User: The target is a DUF6924 domain-containing protein from Promicromonosporaceae: MAAVSNCAARIDPPVDELDLSGVLLRTDYTDDDRFTKVLADSRRPAGAHGVYGAKLLVVEDPCLARITPEQIIELVDVEDFAFVADARSMVDSTLLVVDLFEDSDTYLTAFRVIPEAVFVVEANLVLANLDFADLLDVAGSDGVFRETFGL

The starting minibinder is: MNKEKKEILRELRKRLEEKIEEKKLPIEKEFDPETGLMIEKSLNSDKSISLARHPKDSSVLELYINGELKELTIEEAFEALDEFVEEVENE

This is the structural model for those sequences.
Amino acid sequence: MAAVSNCAARIDPPVDELDLSGVLLRTDYTDDDRFTKVLADSRRPAGAHGVYGAKLLVVEDPCLARITPEQIIELVDVEDFAFVADARSMVDSTLLVVDLFEDSDTYLTAFRVIPEAVFVVEANLVLANLDFADLLDVAGSDGVFRETFGL
Amino acid sequence: MNKEKKEILRELRKRLEEKIEEKKLPIEKEFDPETGLMIEKSLNSDKSISLARHPKDSSVLELYINGELKELTIEEAFEALDEFVEEVENE
């Protein structure tokens, strides 16, 4: 169900100009412990020496509860893409990944990512190594991106 | 970097994709197991290219080219991309 937003003002995430982080929007507020677990799993160290991991700039405001991908642009000053921790995230730990780049052929489409692969999605999208559509194609027909490539 | 640099990175990527398609280059996407980054790699050699990581200076980009990290100005990055395409084309 799309909720009427109670955000008092458009949210401006504290982006550092030297920080290449994917924005993570929390849109389910029913279980703080579960959200904390999902976030920790998504940030799990990866890479050859365990020194890499998803950075994830977390945006939490209850006014974002149950918003749709289309509402993100109206309520949050975010571009390119965003991760979303939604109601499904509380059940299966996957994050939604939404295309927020207006000029994209896949604008406002989405796929889901398992926690172990969040680093791969974040790093490649933030650096523009891949387009959103490239990762969407890897997610396959069930819409879940599971490629960790041994990381 | 922000909006403007991200748009430049997308332009670099789009230019590469256009060249690969236009020239039918034998290049595939492959994940680098050491970094997790998607790379464009020649099927006929060890030549490869990717954007590497967040630049420390807003005026430069960092690319992996043939396995070597290079710090390039925006103009140099477009030149390096064109050189990579030409090298693969001539294989």
């Amino acid at each position: 169900m799309a909720a009427v937003s109670n955000c008092a003002a458009r949210i401006d995430p504290p982006v550092d100009e030297l920080d290449l982080s994917g924005v993570l929007l929390r849109t389910d507020y029913t279980d703080d412990d579960r959200f904390t677990k999902v976030l920790a799993d998504s940030r799990r160290p990866a890479g050859a020496h365990g020194v890499y991991g998803a950075k994830l700039l977390v945006v939490e405001d209850p006014c974002l509860a149950r918003i749709t991908p289309e509402q993100i642009i109206e309520l949050v000053d975010v571009e390119d893409f965003a991760f979303v921790a939604d109601a499904r995230s509380m059940v299966d730990s996957t994050l939604l990944v939404v295309d927020l780049f207006e000029d994209s052929d896949t604008y406002l489409t989405a796929f889901r990512v398992i926690p172990e692969a969040v680093f791969v999605v974040e790093a490649n999208l933030v650096l523009a190594n891949l387009d959103f559509a490239d990762l969407l194609d890897v997610a396959g027909s069930d819409g879940v991106f599971r490629e960790t490539f041994g990381l | 970097m922000n909006k403007e640099k991200k748009e430049i990175l997308r332009e670099l990527r789009k230019r590469l994709e256009e060249k690969i398609e236009e020239k039918k280059l034998p290049i595939e996407k492959e994940f680098d197991p050491e970094t997790g980054l998607m790379i464009e790699k020649s099927l006929n050699s060890d030549k490869s290219i990717s954007l590497a990581r967040h630049p420390k200076d807003s005026s430069v980009l960092e690319l992996y080219i043939n396995g070597e990290l290079k710090e390039l100005t925006i103009e140099e990055a477009f030149e390096a991309l064109d050189e990579f395409v030409e090298e693969v084309e001539n294989e």

Where do they meet?

Model: The binder's second strand hydrogen-bonds through its backbone to target Asn124 and rests against target Ala123, Leu127 and Leu130. Its first helix offers Lys6 and Arg10 to target Asp80. All structures and outcomes here come from computer predictions, with no assay behind them.

User: What do the binder substitutions Glu62→Leu, Tyr64→Arg and Ile74→Val do?

Model: The old residues, in strand 4 and helix 2, have no lasting target contact. The mutant is a predicted gain and becomes the template, the design that further substitutions build on. The replacements also lack contacts, but binder Leu9 now meets target Leu127 and binder Arg53 meets target Leu20, suggesting an indirect effect.

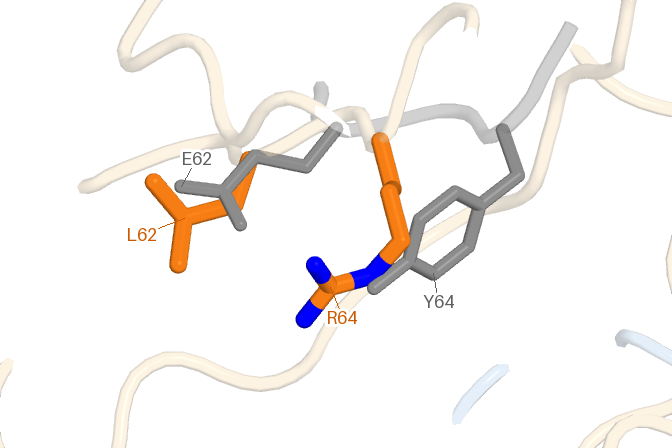
Tyr64→Arg and Glu62→Leu, with old side chains gray and new ones orange; target residues, otherwise blue, are too distant to appear. Throughout, dashed lines are the polar contacts of just the one model drawn; some don't hold up in repeat predictions, and the text doesn't count them.

User: What about Arg10→Tyr, Phe31→Leu and Arg53→Tyr?

Model: Arg10 pairs with target Asp80, Phe31 in strand 1 touches target Phe149, and Arg53 in strand 3 pairs with target Glu122. The result is a predicted loss. Leu31 keeps its contact, but neutral tyrosines cannot form either salt bridge, which may be the cost.

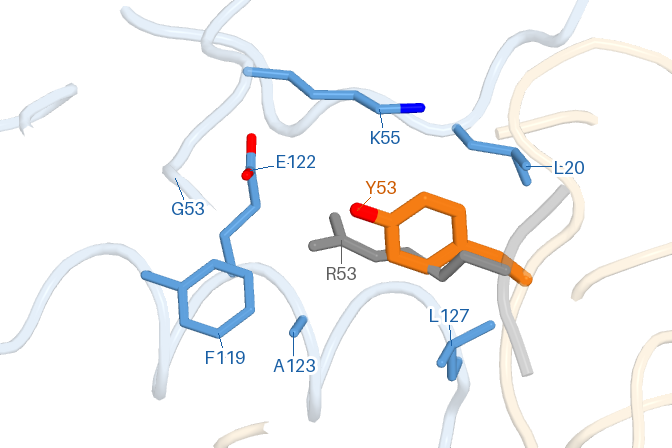
Arg53→Tyr near target Leu20, Lys55, Glu122 and Leu127.

User: And Met1→Gly, Thr35→Ile and Leu37→Tyr?

Model: Met1 touches target Leu20 and Val126, loop residue Thr35 grazes target Tyr52, and Leu37 in strand 2 covers target Ala123, Asn124 and Leu127. A loss is predicted. Ile35 settles against target Tyr52, but Gly1 disengages and Tyr37 misses target Asn124, perhaps fitting this patch less well than leucine.

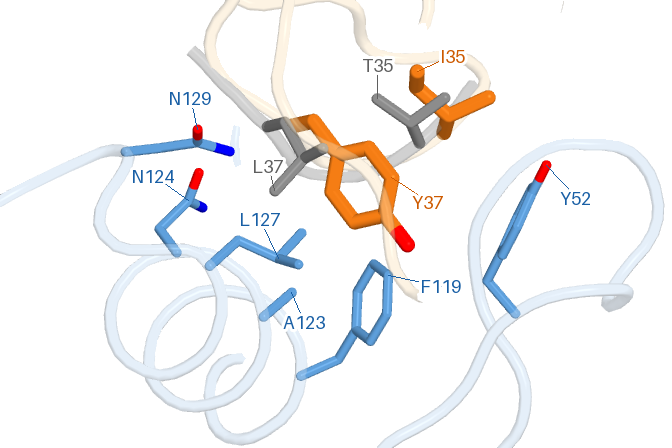
Leu37→Tyr and Thr35→Ile with target Tyr52, Ala123, Asn124 and Leu127.

User: How do Phe31→Tyr, Gly36→Ala and His54→Tyr fare?

Model: Phe31 touches target Phe149, Gly36's backbone bonds to target Asn124, and loop residue His54 brushes target Leu20. They bring a predicted loss. The binder shifts: Tyr31 adds target Leu151, Tyr54 loses contact, and Ala36 meets target Phe119 without the backbone bond. There may be little room for a side chain at binder position 36.

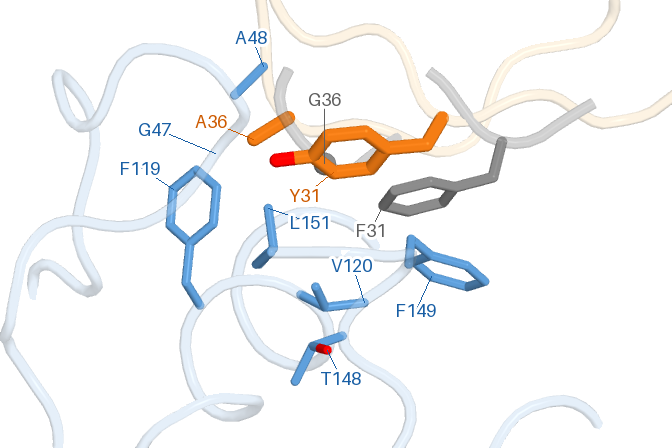
Phe31→Tyr and Gly36→Ala beside target Phe119, Phe149 and Leu151.

User: What happens with Met38→Glu, Pro55→Lys and Leu72→Val?

Model: Met38 in strand 2 lies on target Leu130 and bonds through its backbone to target Asn124 and Asn129. Pro55 grazes target Leu18, while Leu72 has no regular partner. The predicted loss is large, and the binder cannot be placed reliably. Putting a charge against the target's leucine is a plausible cause, though that substitution isn't isolated.

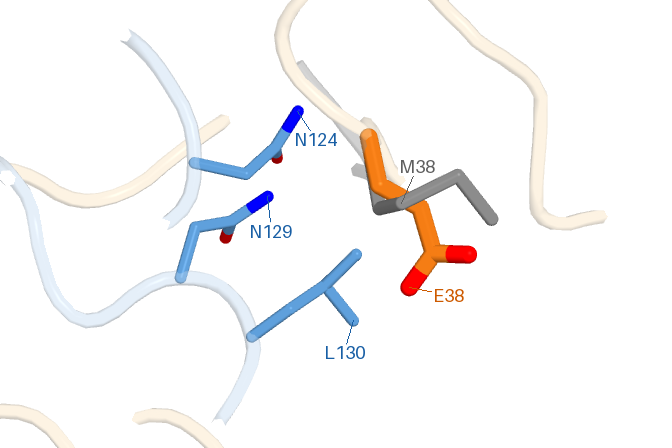
Met38→Glu with target Asn124, Asn129 and Leu130.

User: And Leu51→Val alone?

Model: Leu51 in strand 3 leans on target Leu127. Valine gives a predicted gain and joins the template. It touches target Asn129 as well as Leu127, and binder Met1 now reaches that leucine too. A shorter, strand-favoring side chain may let the surfaces fit more closely.

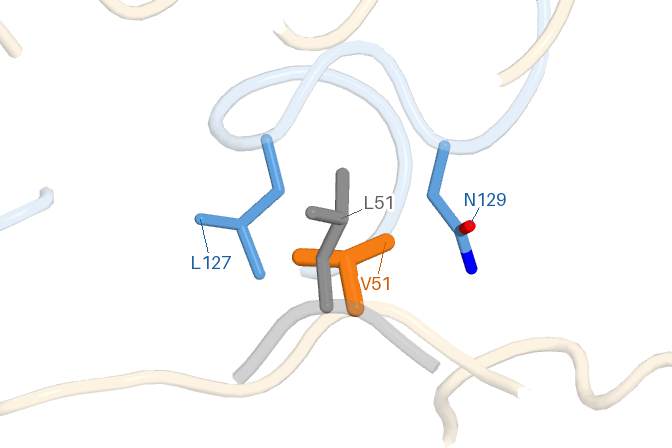
Leu51→Val beside target Leu127 and Asn129.

User: What about Met1→Val, Arg13→Tyr and Pro33→Ile?

Model: Met1 touches target Leu20 and Leu127, and Pro33 skims target Ala48. Arg13, on helix 1, bonds to the target backbone at Ala128 and Asn129 and pairs with target Asp131. This mutant shows a large predicted loss. Val1 moves to target Asp19 and Val126, while Ile33 stays marginal. Tyr13 hydrogen-bonds to target Asn129 but lacks the salt bridge, a likely contributor.

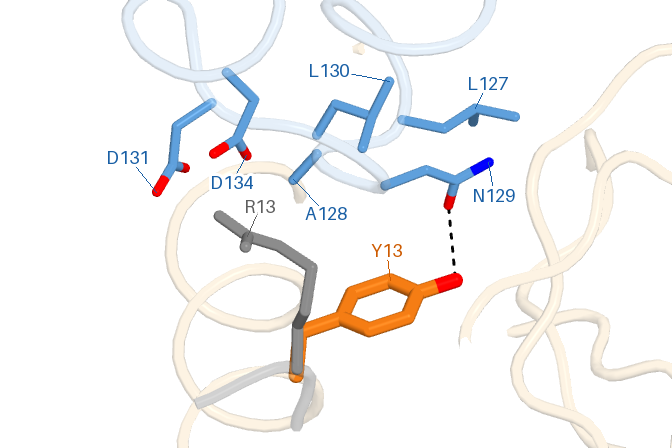
Arg13→Tyr near target Ala128, Asn129 and Asp131.

User: What does Arg13→Glu do by itself?

Model: It replaces the same arginine, which holds the target loop from Ala128 to Asp131. A large loss is predicted, with no dependable binding arrangement. Glutamate cannot donate arginine's hydrogen bonds and probably repels target Asp131.

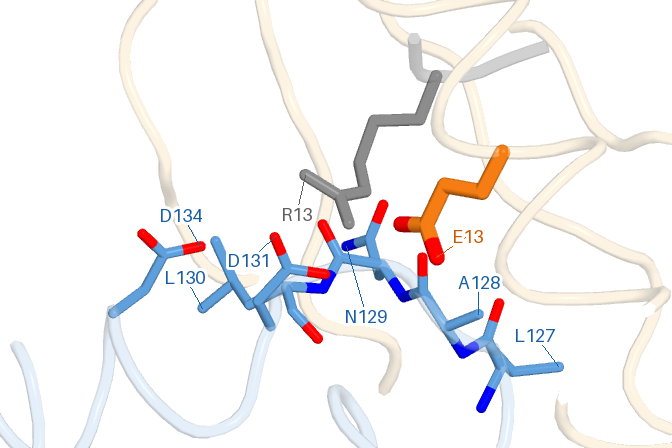
Arg13→Glu laid onto the template's pose, near target Asn129 and Asp131.

User: And Arg13→Gly with Glu34→Arg and Arg53→Lys?

Model: Arg13 holds that loop, Glu34 touches target His49, and Arg53 lies on target Leu20, near the positive target Lys55. Together they produce a large predicted loss. Arg34's backbone bonds to target Tyr52 and Lys53 meets target Leu127, but Gly13 holds nothing. Losing Arg13's side chain probably outweighs the new contacts.

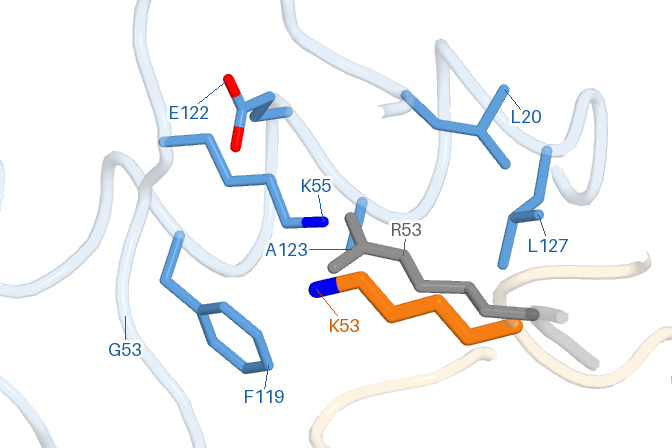
Arg53→Lys with target Leu20, Lys55 and Leu127.

User: How about Glu34→Phe, Arg53→Asp and Lys56→Glu?

Model: The originals touch target His49, Leu20 and, faintly, Leu18, respectively. The prediction is a large loss. Phe34 adds target Ala48, while Asp53 and Glu56 only graze target leucines. Weaker packing at position 53 and extra negative charge facing an acidic target may contribute, but the contacts don't explain the size.

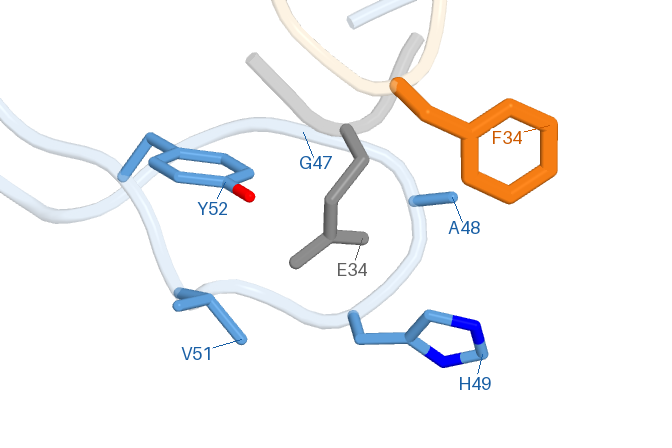
Glu34→Phe beside target Ala48 and His49.

User: What about Arg13→Pro?

Model: Besides its polar bonds, Arg13 lies along target Asn129 and Leu130. Proline causes a large predicted loss and leaves the binder's placement uncertain. It removes arginine's interactions and may also distort helix 1.

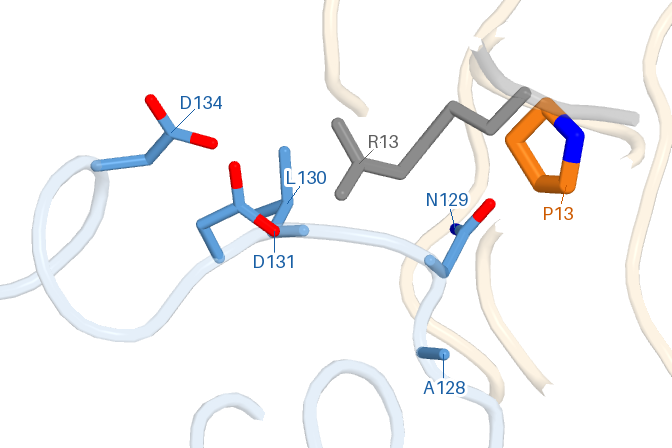
Arg13→Pro laid onto the template's pose, near target Asn129, Leu130 and Asp131.

User: And Lys5→Val, Glu30→Val and Val60→Leu?

Model: These positions, in helix 1 and strands 1 and 4, make no persistent target contact. A gain is predicted, and this becomes the template. The new side chains stay off the target, but the binder repositions: Met1 reaches target Asp80, Lys6 meets target Phe101, and Arg10 pairs with target Asp131, while Lys3 releases target Glu79. The benefit may come through the binder's own fold.

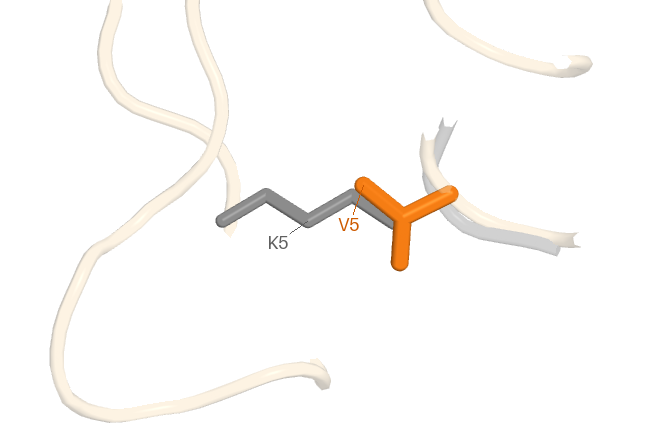
Lys5→Val, with the old binder laid onto the new pose and no target residue close enough to draw.

User: What do Met1→Tyr, Lys3→Val and Phe31→Arg do?

Model: Met1 touches target Asp80 and Ala128, Lys3 touches target Phe101, and Phe31 now nestles among target Val120, Leu135 and Val138. The mutant suffers a large predicted loss. Val3 keeps its partner, Tyr1 detaches, and Arg31 touches only target Phe149. The hydrophobic cluster probably accommodates a charge poorly.

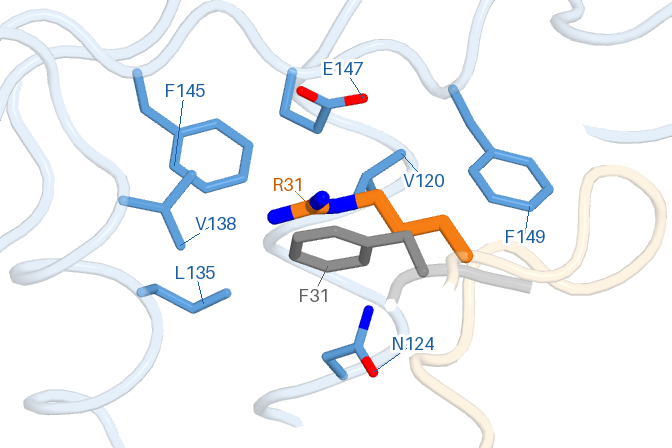
Phe31→Arg with target Val120, Leu135, Val138 and Phe149.

User: What if Phe31→Arg comes with Gly36→Thr and Val51→Tyr?

Model: Phe31 occupies that cluster, Gly36 bonds to target Asn124, and Val51 now just brushes target Ala128 and Asn129. Again the predicted loss is large. Arg31 leaves the cluster, Tyr51 adds little, and Thr36 trades its backbone bond for contact with target Tyr52 and Phe119. The shared arginine is suspect, though the bond also vanishes with Ala36, suggesting glycine matters too.

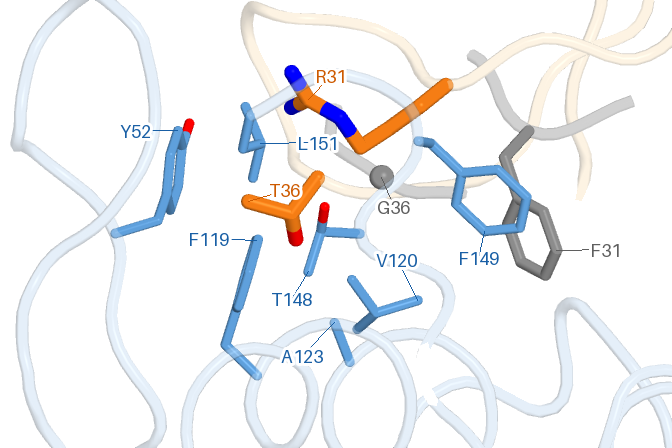
Phe31→Arg and Gly36→Thr near target Tyr52, Phe119 and Phe149.

User: How do Leu12→Met, Glu40→Arg and Ser58→Asp fare?

Model: The old residues, in helix 1, strand 2 and a loop, have no stable target partners. The mutant yields a large predicted gain and is the new template. The replacements have no partners either. Elsewhere, binder Lys3 regains target Glu79, binder Lys6 regains target Asp80, and binder Glu7 meets target Asp103, while Arg10 releases target Asp131. Helix 1 may sit better, but these contacts don't clearly explain so much gain.

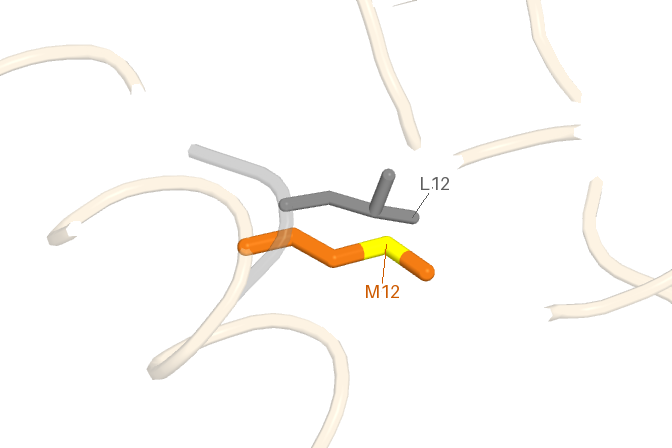
Leu12→Met, with no target residue near enough to show.

User: And Pro33→Trp, Met38→Val and Lys56→Leu?

Model: Pro33 skims target Phe149 and Leu151, Met38 lies against target Leu130 and Asp134, and Lys56 touches target Leu18. This is a predicted loss. Trp33 spreads over target Gly47 to His49 and Tyr52, Val38 keeps the backbone bonds, and Leu56 keeps its partner. However, binder Glu7 and Arg10 let go of target Asp103, so the loop's new contacts may come at the helix's expense.

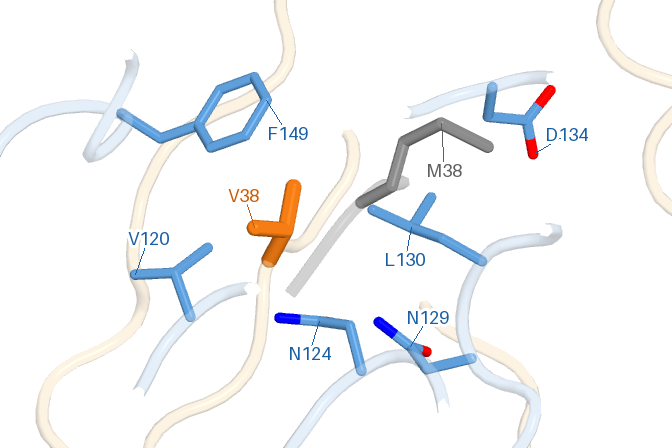
Met38→Val with target Asn124, Leu130, Asp134 and Phe149.

User: What about Lys3→Arg, Glu7→Asp and Ala52→Leu?

Model: Lys3 pairs with target Glu79, Glu7 touches target Phe101 and Asp103, and Ala52 in strand 3 meets target Leu127 and Asn129. A predicted loss follows. Leu52 keeps those contacts, but Arg3 switches to target Asp103, Asp7 disengages, and binder Arg10 moves from target Phe101 to Asp131. With charges unchanged, side-chain size and shape probably matter.

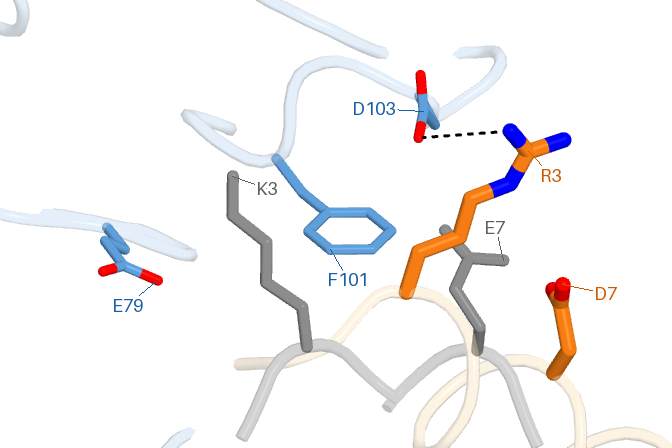
Lys3→Arg and Glu7→Asp near target Glu79, Phe101 and Asp103.

User: Which design is best overall?

Model: The template carrying Lys5→Val, Leu12→Met, Glu30→Val, Glu40→Arg, Leu51→Val, Ser58→Asp, Val60→Leu, Glu62→Leu, Tyr64→Arg and Ile74→Val. It shows a large predicted gain over the start, with a confidently modelled interface.

Its sequence is: MNKEVKEILREMRKRLEEKIEEKKLPIEKVFDPETGLMIRKSLNSDKSISVARHPKDDSLLLLRINGELKELTVEEAFEALDEFVEEVENE

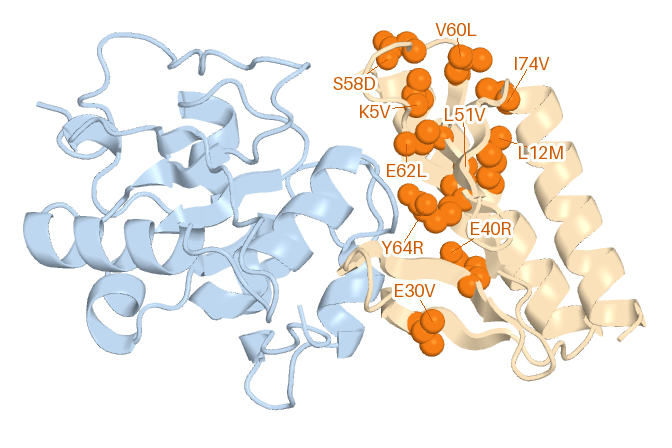
The final complex, with the target pale blue, the binder pale orange and substituted side chains as orange spheres.

User: What does this target want from a binder?

Model: The predictions favor a hydrophobic center edged with positive charges. Binder Phe31 supplies an aromatic ring to target Val120, Leu130, Leu135, Val138 and Phe149. Binder Gly36 and Met38 make backbone bonds to target Asn124, and nonpolar Leu37 and Ala52 cover target Leu127, alongside binder Arg53.

Arginine at binder position 13 has the clearest support, engaging both the target backbone and target Asp131. Binder Lys3, Lys6 and Lys29 pair with target Glu79, Asp80 and Asp134, respectively, while binder Arg10 rests on target Phe101.

In the binder, the predictions argue against replacing Arg13. Less certainly, because the substitutions come in groups, they disfavor charges at 31 or 38, anything larger than glycine at 36, and an acid at 53. The predicted gains come from a compact valine at 51 and from substitutions outside the contact surface, which leave the main interface side chains in place.